User: The target is ribonuclease P protein component 1 from Candidatus Woesearchaeota: MSCNMPLVEQLLRGELIGLHARVVSSRNSYNAGIEGRVVYETRNTLTIQHGGREKRIIKKNCVLEFEFKNRRVIIKGDWLVARPEERTKSRVKLVK

The starting nanobody, numbered sequentially along the chain, is: EVQLVESGGGLVQAGGSLRLSCVASGINISDDVLAWYRQPPGNERDWVATIYLGFPSYADSVKGRFTVSRDNAKNTLYLQMNSLEPEDTATYYCWDFDAKIWGQGTLVTVSS

Predicted complex (target, then binder):
């Protein structure tokens, strides 16, 4: 029975630039509610276009919502910590 | 053995309330990102709520009606569900983002 785990694994291996993202929760409360299109990614950050400005979000210690394949996908930002080229080639299994 | 075990599901009339519990064993969940998901009959598992430290977040469809909380002393995650609607009918699962484990689920049926 499919849960959202295969979709999450596809997201974690996929290109994030161009997706809509929202910071659902963050240890840094100033980042909560930042929402928009991902425009850039590094090992440790995502840059989100929020209200006409680019906001750089640290991947660690937050929970992110992505619009992906017409679904809302929730992930722990820590799971994205890798160089983009390394992340997209990873064989991630979230549930055994 | 590391386990998450949900309880508190059942049959309830529309407009009613239920409180779900998710008890963790074999791990300490105090610092984990925890969530509730639900799977309506014949559908995919959907996100309901997340709690990280003291900061809850909710899906739009449940905001204002559901409250997620945790009791670290009891190693337990809760979901208080008020003003239940028939579309809330689902099997509810707890999920630990850090341990990457699911519970077995508890069925909630909301009748009109």
């Amino acid at each position: 029975m499919s849960c959202n785990m295969p979709l999450v694994e596809q997201l974690l291996r996929g290109e994030l630039i161009g997706l809509h993202a929202r910071v659902v929760s963050s240890r840094n409360s100033y980042n909560a509610g930042i929402e928009g299109r991902v425009v850039y990614e590094t090992r440790n950050t995502l840059t989100i276009q929020h209200g006409g400005r680019e906001k750089r979000i640290i991947k660690k210690n937050c929970v992110l919502e992505f619009e992906f394949k017409n679904r809302r996908v929730i992930i722990k930002g820590d799971w994205l910590v890798a160089r983009p080229e390394e992340r997209t080639k990873s064989r991630v299994k979230l549930v055994k | 053995e590391v386990q998450l075990v949900e309880s508190g599901g059942g049959l309830v009339q529309a407009g009613g309330s239920l409180r779900l519990s998710c008890v963790a064993s074999g791990i300490n969940i105090s610092d984990d990102v925890l969530a509730w998901y639900r799977q309506p009959p014949g559908n995919e598992r959907d996100w309901v709520a997340t709690i990280y430290l003291g900061f809850p977040s909710y899906a739009d469809s449940v905001k204002g009606r559901f409250t997620v909380s945790r009791d670290n002393a009891k190693n337990t995650l809760y979901l208080q569900m008020n003003s239940l609607e028939p579309e809330d009918t689902a099997t509810y699962y707890c999920w630990d983002f850090d341990a990457k484990i699911w519970g077995q689920g508890t069925l909630v049926t909301v009748s009109s």

Reply: Every structure and every effect on binding described here is computed rather than measured.

User: What does W95I do in the binder's CDR3?

Reply: The predicted effect is negative. Trp95 packs against the target's Trp79, and with isoleucine the binder has no reliable pose. The smaller side chain probably cannot replace that broad aromatic surface.

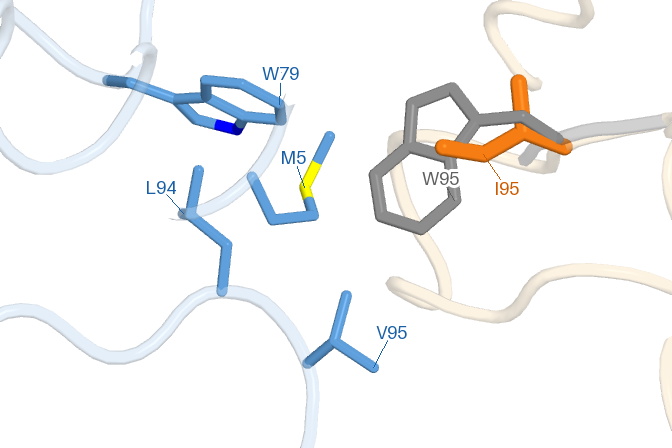
W95I, overlaid on the earlier pose near Met5, Trp79, Leu94 and Val95, with the old side chain gray, the new one orange and target residues blue. These views use one predicted model apiece and draw its polar contacts as dashes; the text follows the consensus of the predictions, so the two can differ.

User: And L53D, in CDR2?

Reply: This also has a negative predicted effect. Leu53 rests against the target's Arg27, while the aspartate variant gives no dependable complex. An acid seems a natural partner for arginine, but aspartate may be too short to preserve the packing.

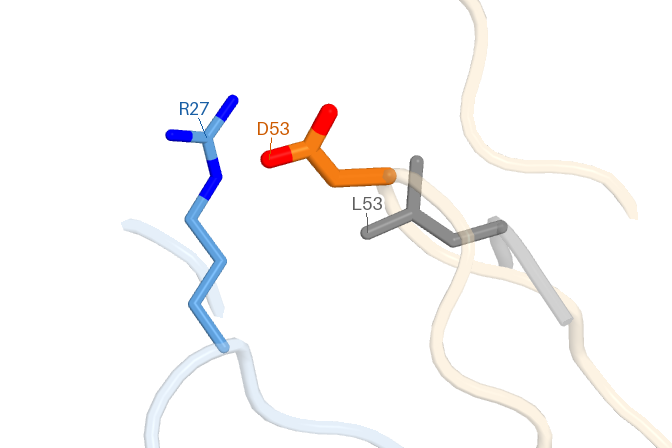
L53D beside the target's Arg27.

User: What about D32N and V33T in CDR1, with F55Y in CDR2?

Reply: Together their predicted effect is negative, and the pose becomes uncertain. Val33 packs on the target's Val63 and Lys76, whereas Asp32 has no stable contact and Phe55 only grazes the target's Ser25. No single substitution can be blamed.

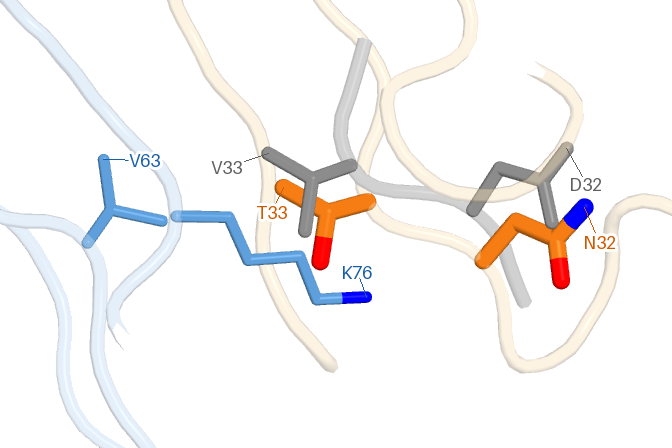
V33T and D32N with the target's Val63 and Lys76.

User: The next round combines Y52F, S57D and D98Q.

Reply: The prediction is negative, with no trustworthy pose. In the template, the best design so far, Tyr52 packs on the target's Asn61, Ser57 hydrogen-bonds to its Val24 backbone, and Asp98 forms a salt bridge with its Lys76. Neutral glutamine cannot keep that bridge, which may contribute.

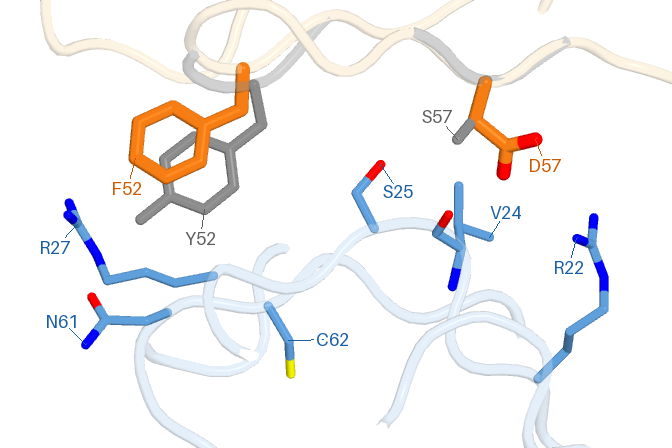
Y52F and S57D, overlaid on the earlier pose near the target's Val24, Ser25 and Asn61.

User: How does F97Y fare in CDR3?

Reply: Its predicted effect is negative. Phe97 lies against the target's Ile74, Ile75, Lys76 and Trp79, and tyrosine leaves the binder's placement unresolved. The added hydroxyl may be hard to accommodate on this largely nonpolar patch.

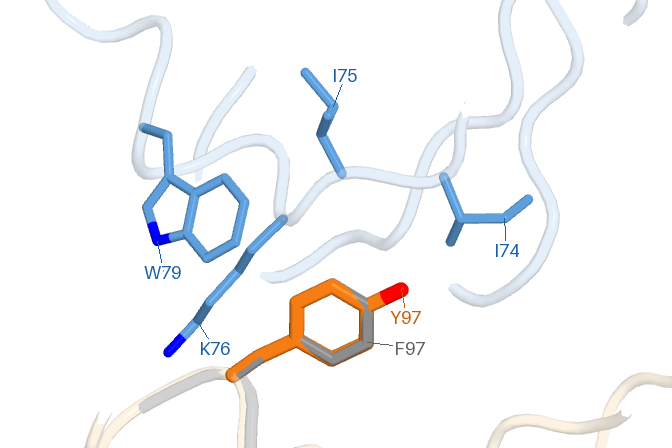
F97Y, overlaid on the earlier pose by the target's Ile74, Ile75, Lys76 and Trp79.

User: What happens with T50L, in CDR2?

Reply: The predicted effect is strongly positive. Thr50 packs on the target's Val63, while leucine packs on its Val24. A longer, wholly nonpolar side chain probably fills the space by these strand valines better. This design becomes the template.

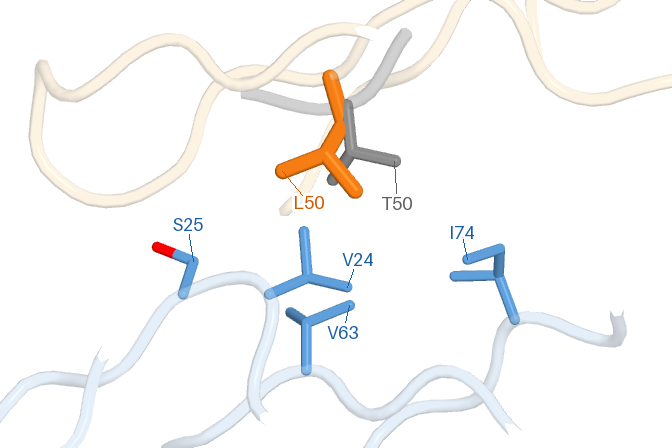
T50L among the target's Val24, Ser25, Val63 and Ile74.

User: Now take V33T, Y52F and L53E together.

Reply: They have a positive predicted effect, and all are carried forward. Glu53 keeps the packing on the target's Arg27 and adds a salt bridge, perhaps because it reaches farther than aspartate. Phe52 retains tyrosine's contacts with the target's Ser25, Ser26 and Asn61 and extends to Cys62 and Val63. Position 33 moves from Val63 to Lys76, on which the binder's Asp98 stops packing. The gain belongs to the set as a whole.

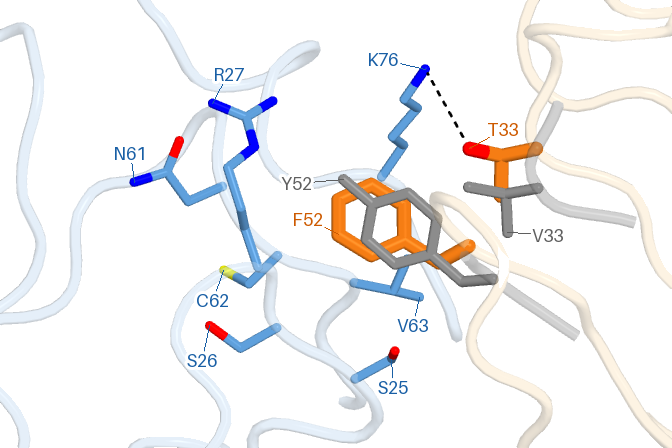
Y52F and V33T near the target's Ser25, Asn61, Cys62, Val63 and Lys76.

User: What comes of T33L, S57R and A99Y?

Reply: A strongly negative effect is predicted. Leu33 gives up threonine's packing on the target's Lys76 and only brushes Val63. Arg57 keeps the hydrogen bond to the target's Val24 backbone and adds packing there, while position 99 still makes no lasting contact. The binder's Trp95 also loses Met5, and its Phe97 loses Ile75, suggesting that the bulkier residues disturb the CDR3 fit.

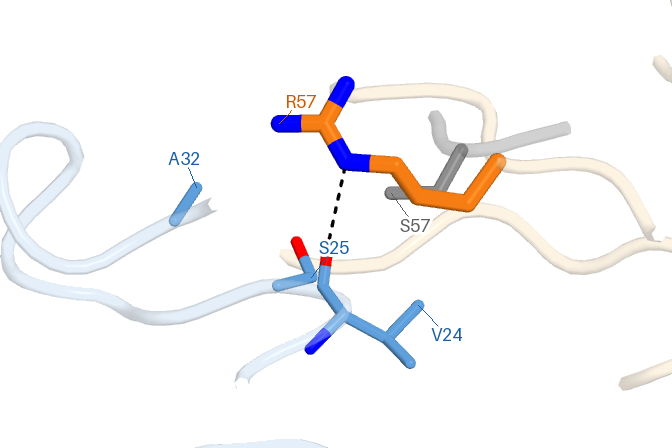
S57R near the target's Val24, Ser25 and Ala32.

User: And F52Y with F97H and K100E?

Reply: Here the predicted effect is strongly negative, and no convincing pose emerges. Histidine puts a smaller, more polar ring where Phe97 meets the target's Ile74 to Lys76 and Trp79. Glutamate reverses the charge of Lys100, which packs on the target's Trp79 and Leu94. Either could matter, and neither is separable from the hydroxyl added at 52.

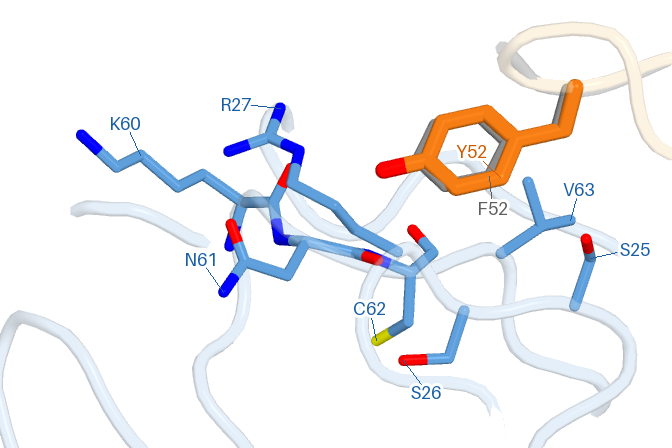
F52Y, overlaid on the earlier pose near the target's Ser25, Ser26 and Asn61 to Val63.

User: What do F55G, D98Q and A99W do?

Reply: Their predicted effect is negative, and large. Asp98 bridges to the target's Lys76, despite sitting near its like-charged Asp78, but glutamine hardly reaches the lysine. Position 55 stays peripheral, and Trp99 just skims the target's Lys96. The lost salt bridge is a plausible cause, though it is not isolated.

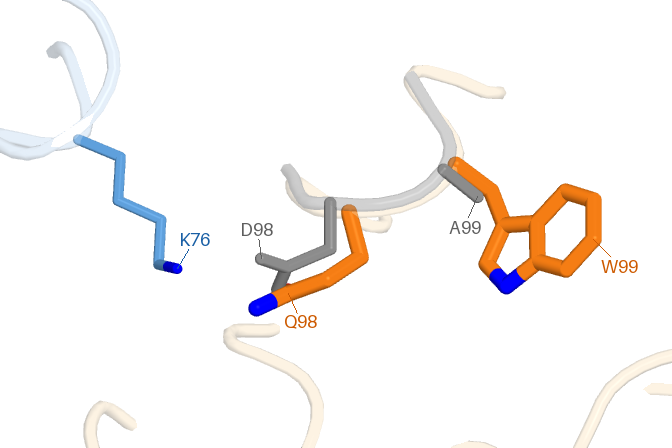
D98Q and A99W with the target's Lys76.

User: How about F52L, F55Y and D98K?

Reply: The prediction is sharply negative, leaving no credible pose. Leucine removes the ring that spans the target's Ser25, Ser26 and Asn61 to Val63, and Lys98 puts a positive charge where aspartate pairs with the target's Lys76. Both seem likelier causes than the change at the outlying Phe55.

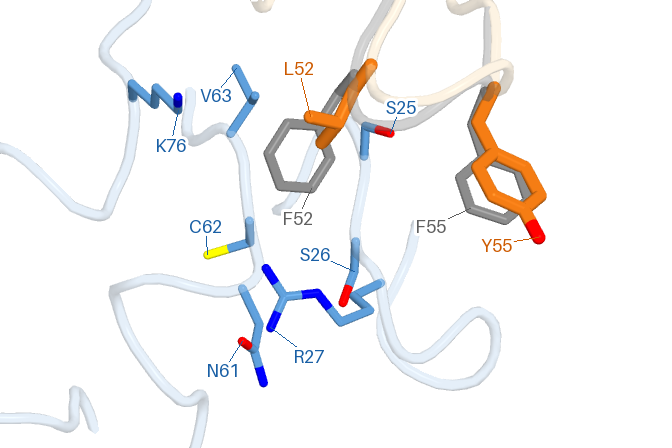
F52L and F55Y, overlaid on the earlier pose near the target's Ser25, Ser26, Asn61 and Val63.

User: Suppose the substitutions are F52Y, F55M and F97L.

Reply: The predicted effect is then negative. Tyr52 keeps its packing and hydrogen-bonds to the backbone of the target's Asn61 and Cys62, while Met55 stays marginal. Leu97 holds the target's Lys76 and Trp79 but loses Ile74 and Ile75. That loss may outweigh new framework contacts, including a salt bridge from the binder's Asp46 to the target's Arg72.

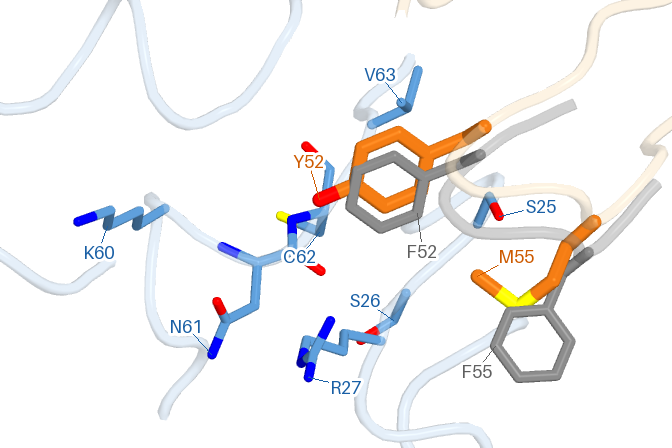
F52Y and F55M near the target's Ser25 to Arg27 and Lys60 to Val63.

User: What follows from L50V, F52I and W95I?

Reply: The predicted effect is strongly negative, and the binder shifts. Val50 trades the target's Val24 for Val63 and Ile74, Ile52 keeps only Cys62 and Val63, and Ile95 leaves Met5 and Trp79 for Leu94. The binder's Tyr37 and Trp47 gain hydrogen bonds, but these apparently cannot compensate for the smaller side chains.

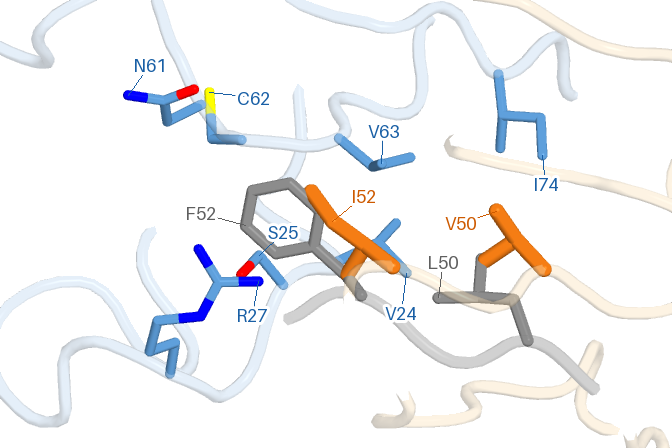
F52I and L50V among the target's Val24, Ser25, Cys62, Val63 and Ile74.

User: And S57W, W95L and A99W?

Reply: Again the pose moves, with a large negative predicted effect. Trp57 packs on the target's Val24 and Ser25 but lacks serine's backbone hydrogen bond. Leu95 keeps the target's Trp79 and loses Met5, while Trp99 finds no steady partner. The binder's framework gains contacts with the target's Pro6, Leu7 and Ile74, but its Glu44 loses a salt bridge to Arg71, its Trp47 leaves Val24, and its Phe97 leaves Ile74.

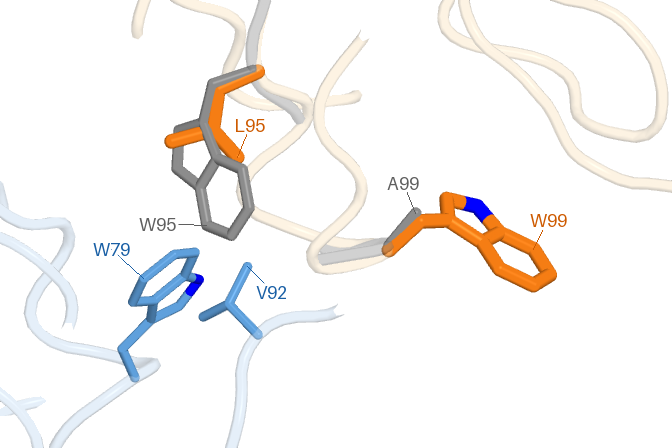
W95L and A99W near the target's Trp79 and Val92, with the old binder overlaid on the new pose.

User: What is the result of T33V, E53P and F97L?

Reply: The combined effect is predicted to be strongly negative, with no well-defined complex. Valine removes the hydroxyl from a residue packed on the target's Lys76, proline cannot form the salt bridge to its Arg27, and leucine takes away the ring beside its Ile74 and Ile75. Any of these could contribute.

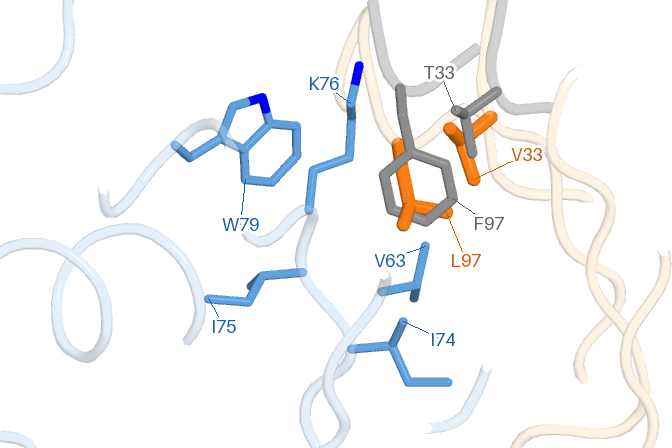
F97L and T33V with the target's Val63, Ile74 to Lys76 and Trp79.

User: What about N28S in CDR1, with F55N and F97W?

Reply: The predicted effect is positive, making this the new template. Trp97 keeps all of phenylalanine's partners, reaches the target's Met5, and hydrogen-bonds through its backbone to Trp79. The binder's Tyr37, Leu50 and Phe52 gain packing on Met5, Val63 and Lys76, respectively. Position 28 stays off the interface and 55 at its edge, so the larger ring is the likeliest explanation, though it is not tested alone.

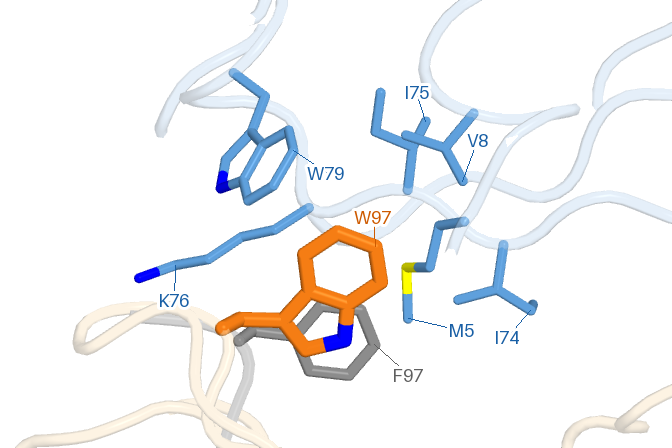
F97W among the target's Met5, Val8, Ile74 to Lys76 and Trp79.

User: What does F52Y do by itself?

Reply: The predicted effect is essentially neutral, so Phe52 stays. Tyrosine keeps most of the packing and adds hydrogen bonds to the backbone of the target's Lys60, Asn61 and Cys62, but loses Lys76. The new bonds may merely offset that loss and the cost of taking a hydroxyl out of water.

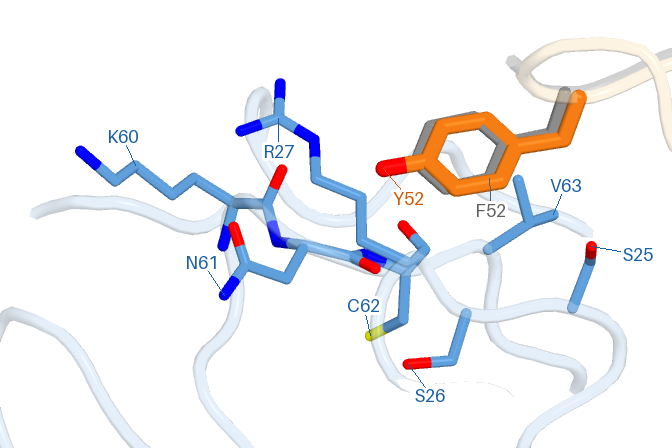
F52Y near the target's Ser25, Ser26 and Lys60 to Val63.

User: And F52S?

Reply: Its predicted effect is strongly negative. Serine makes only glancing contact with the target's Ser25 and Val63, giving up the ring's broad packing. The binder's Asp98 is no longer close to the target's Asp78, but any relief appears insufficient. Since tyrosine is tolerated, the missing ring probably matters more than the hydroxyl.

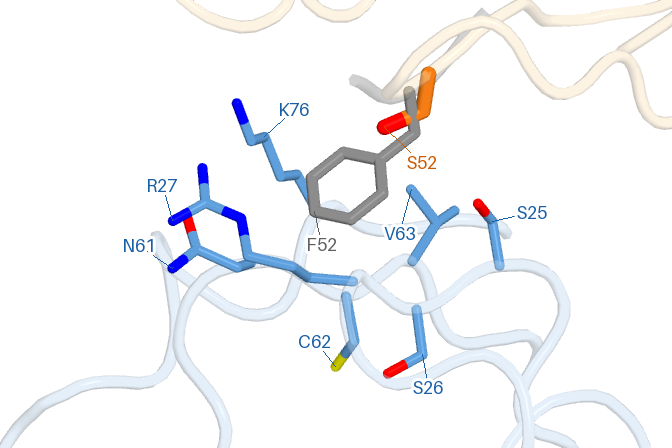
F52S with the target's Ser25, Ser26, Asn61 to Val63 and Lys76.

User: Which design comes out best, and what does this target want?

Reply: The best carries N28S, V33T, T50L, Y52F, L53E, F55N and F97W. It has a confidently modelled interface and a strongly positive predicted effect relative to the start.

Its sequence is: EVQLVESGGGLVQAGGSLRLSCVASGISISDDTLAWYRQPPGNERDWVALIFEGNPSYADSVKGRFTVSRDNAKNTLYLQMNSLEPEDTATYYCWDWDAKIWGQGTLVTVSS

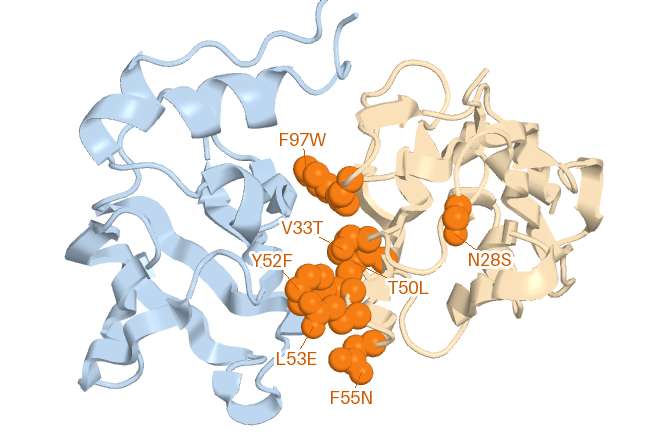
The whole final complex, with the target pale blue, the binder pale orange and side chains that differ from the start as orange spheres.

The predictions favor large aromatics in CDR3, with Trp95 and Trp97 covering the target's Met5 and Trp79, and Trp97 also reaching Ile74 to Lys76. In CDR2 they favor leucine at 50, near the target's Val24 and Val63, and phenylalanine or tyrosine at 52. The framework's Trp47 adds packing on Val24 and Ile74.

Around this core, the best model pairs the binder's Glu53, Asp98 and Asp46 with the target's Arg27, Lys76 and Arg71, respectively. Its small Thr33 and Ser57 hydrogen-bond to Lys76 and the Val24 backbone, though these polar preferences rest on combined substitutions or on contacts alone.

The predictions argue against isoleucine at 95, serine at 52, aspartate at 53 and tyrosine at 97. More tentatively, they disfavor other small replacements for the aromatics, removing the acid at 98, and adding bulk at 33, 57 or 99.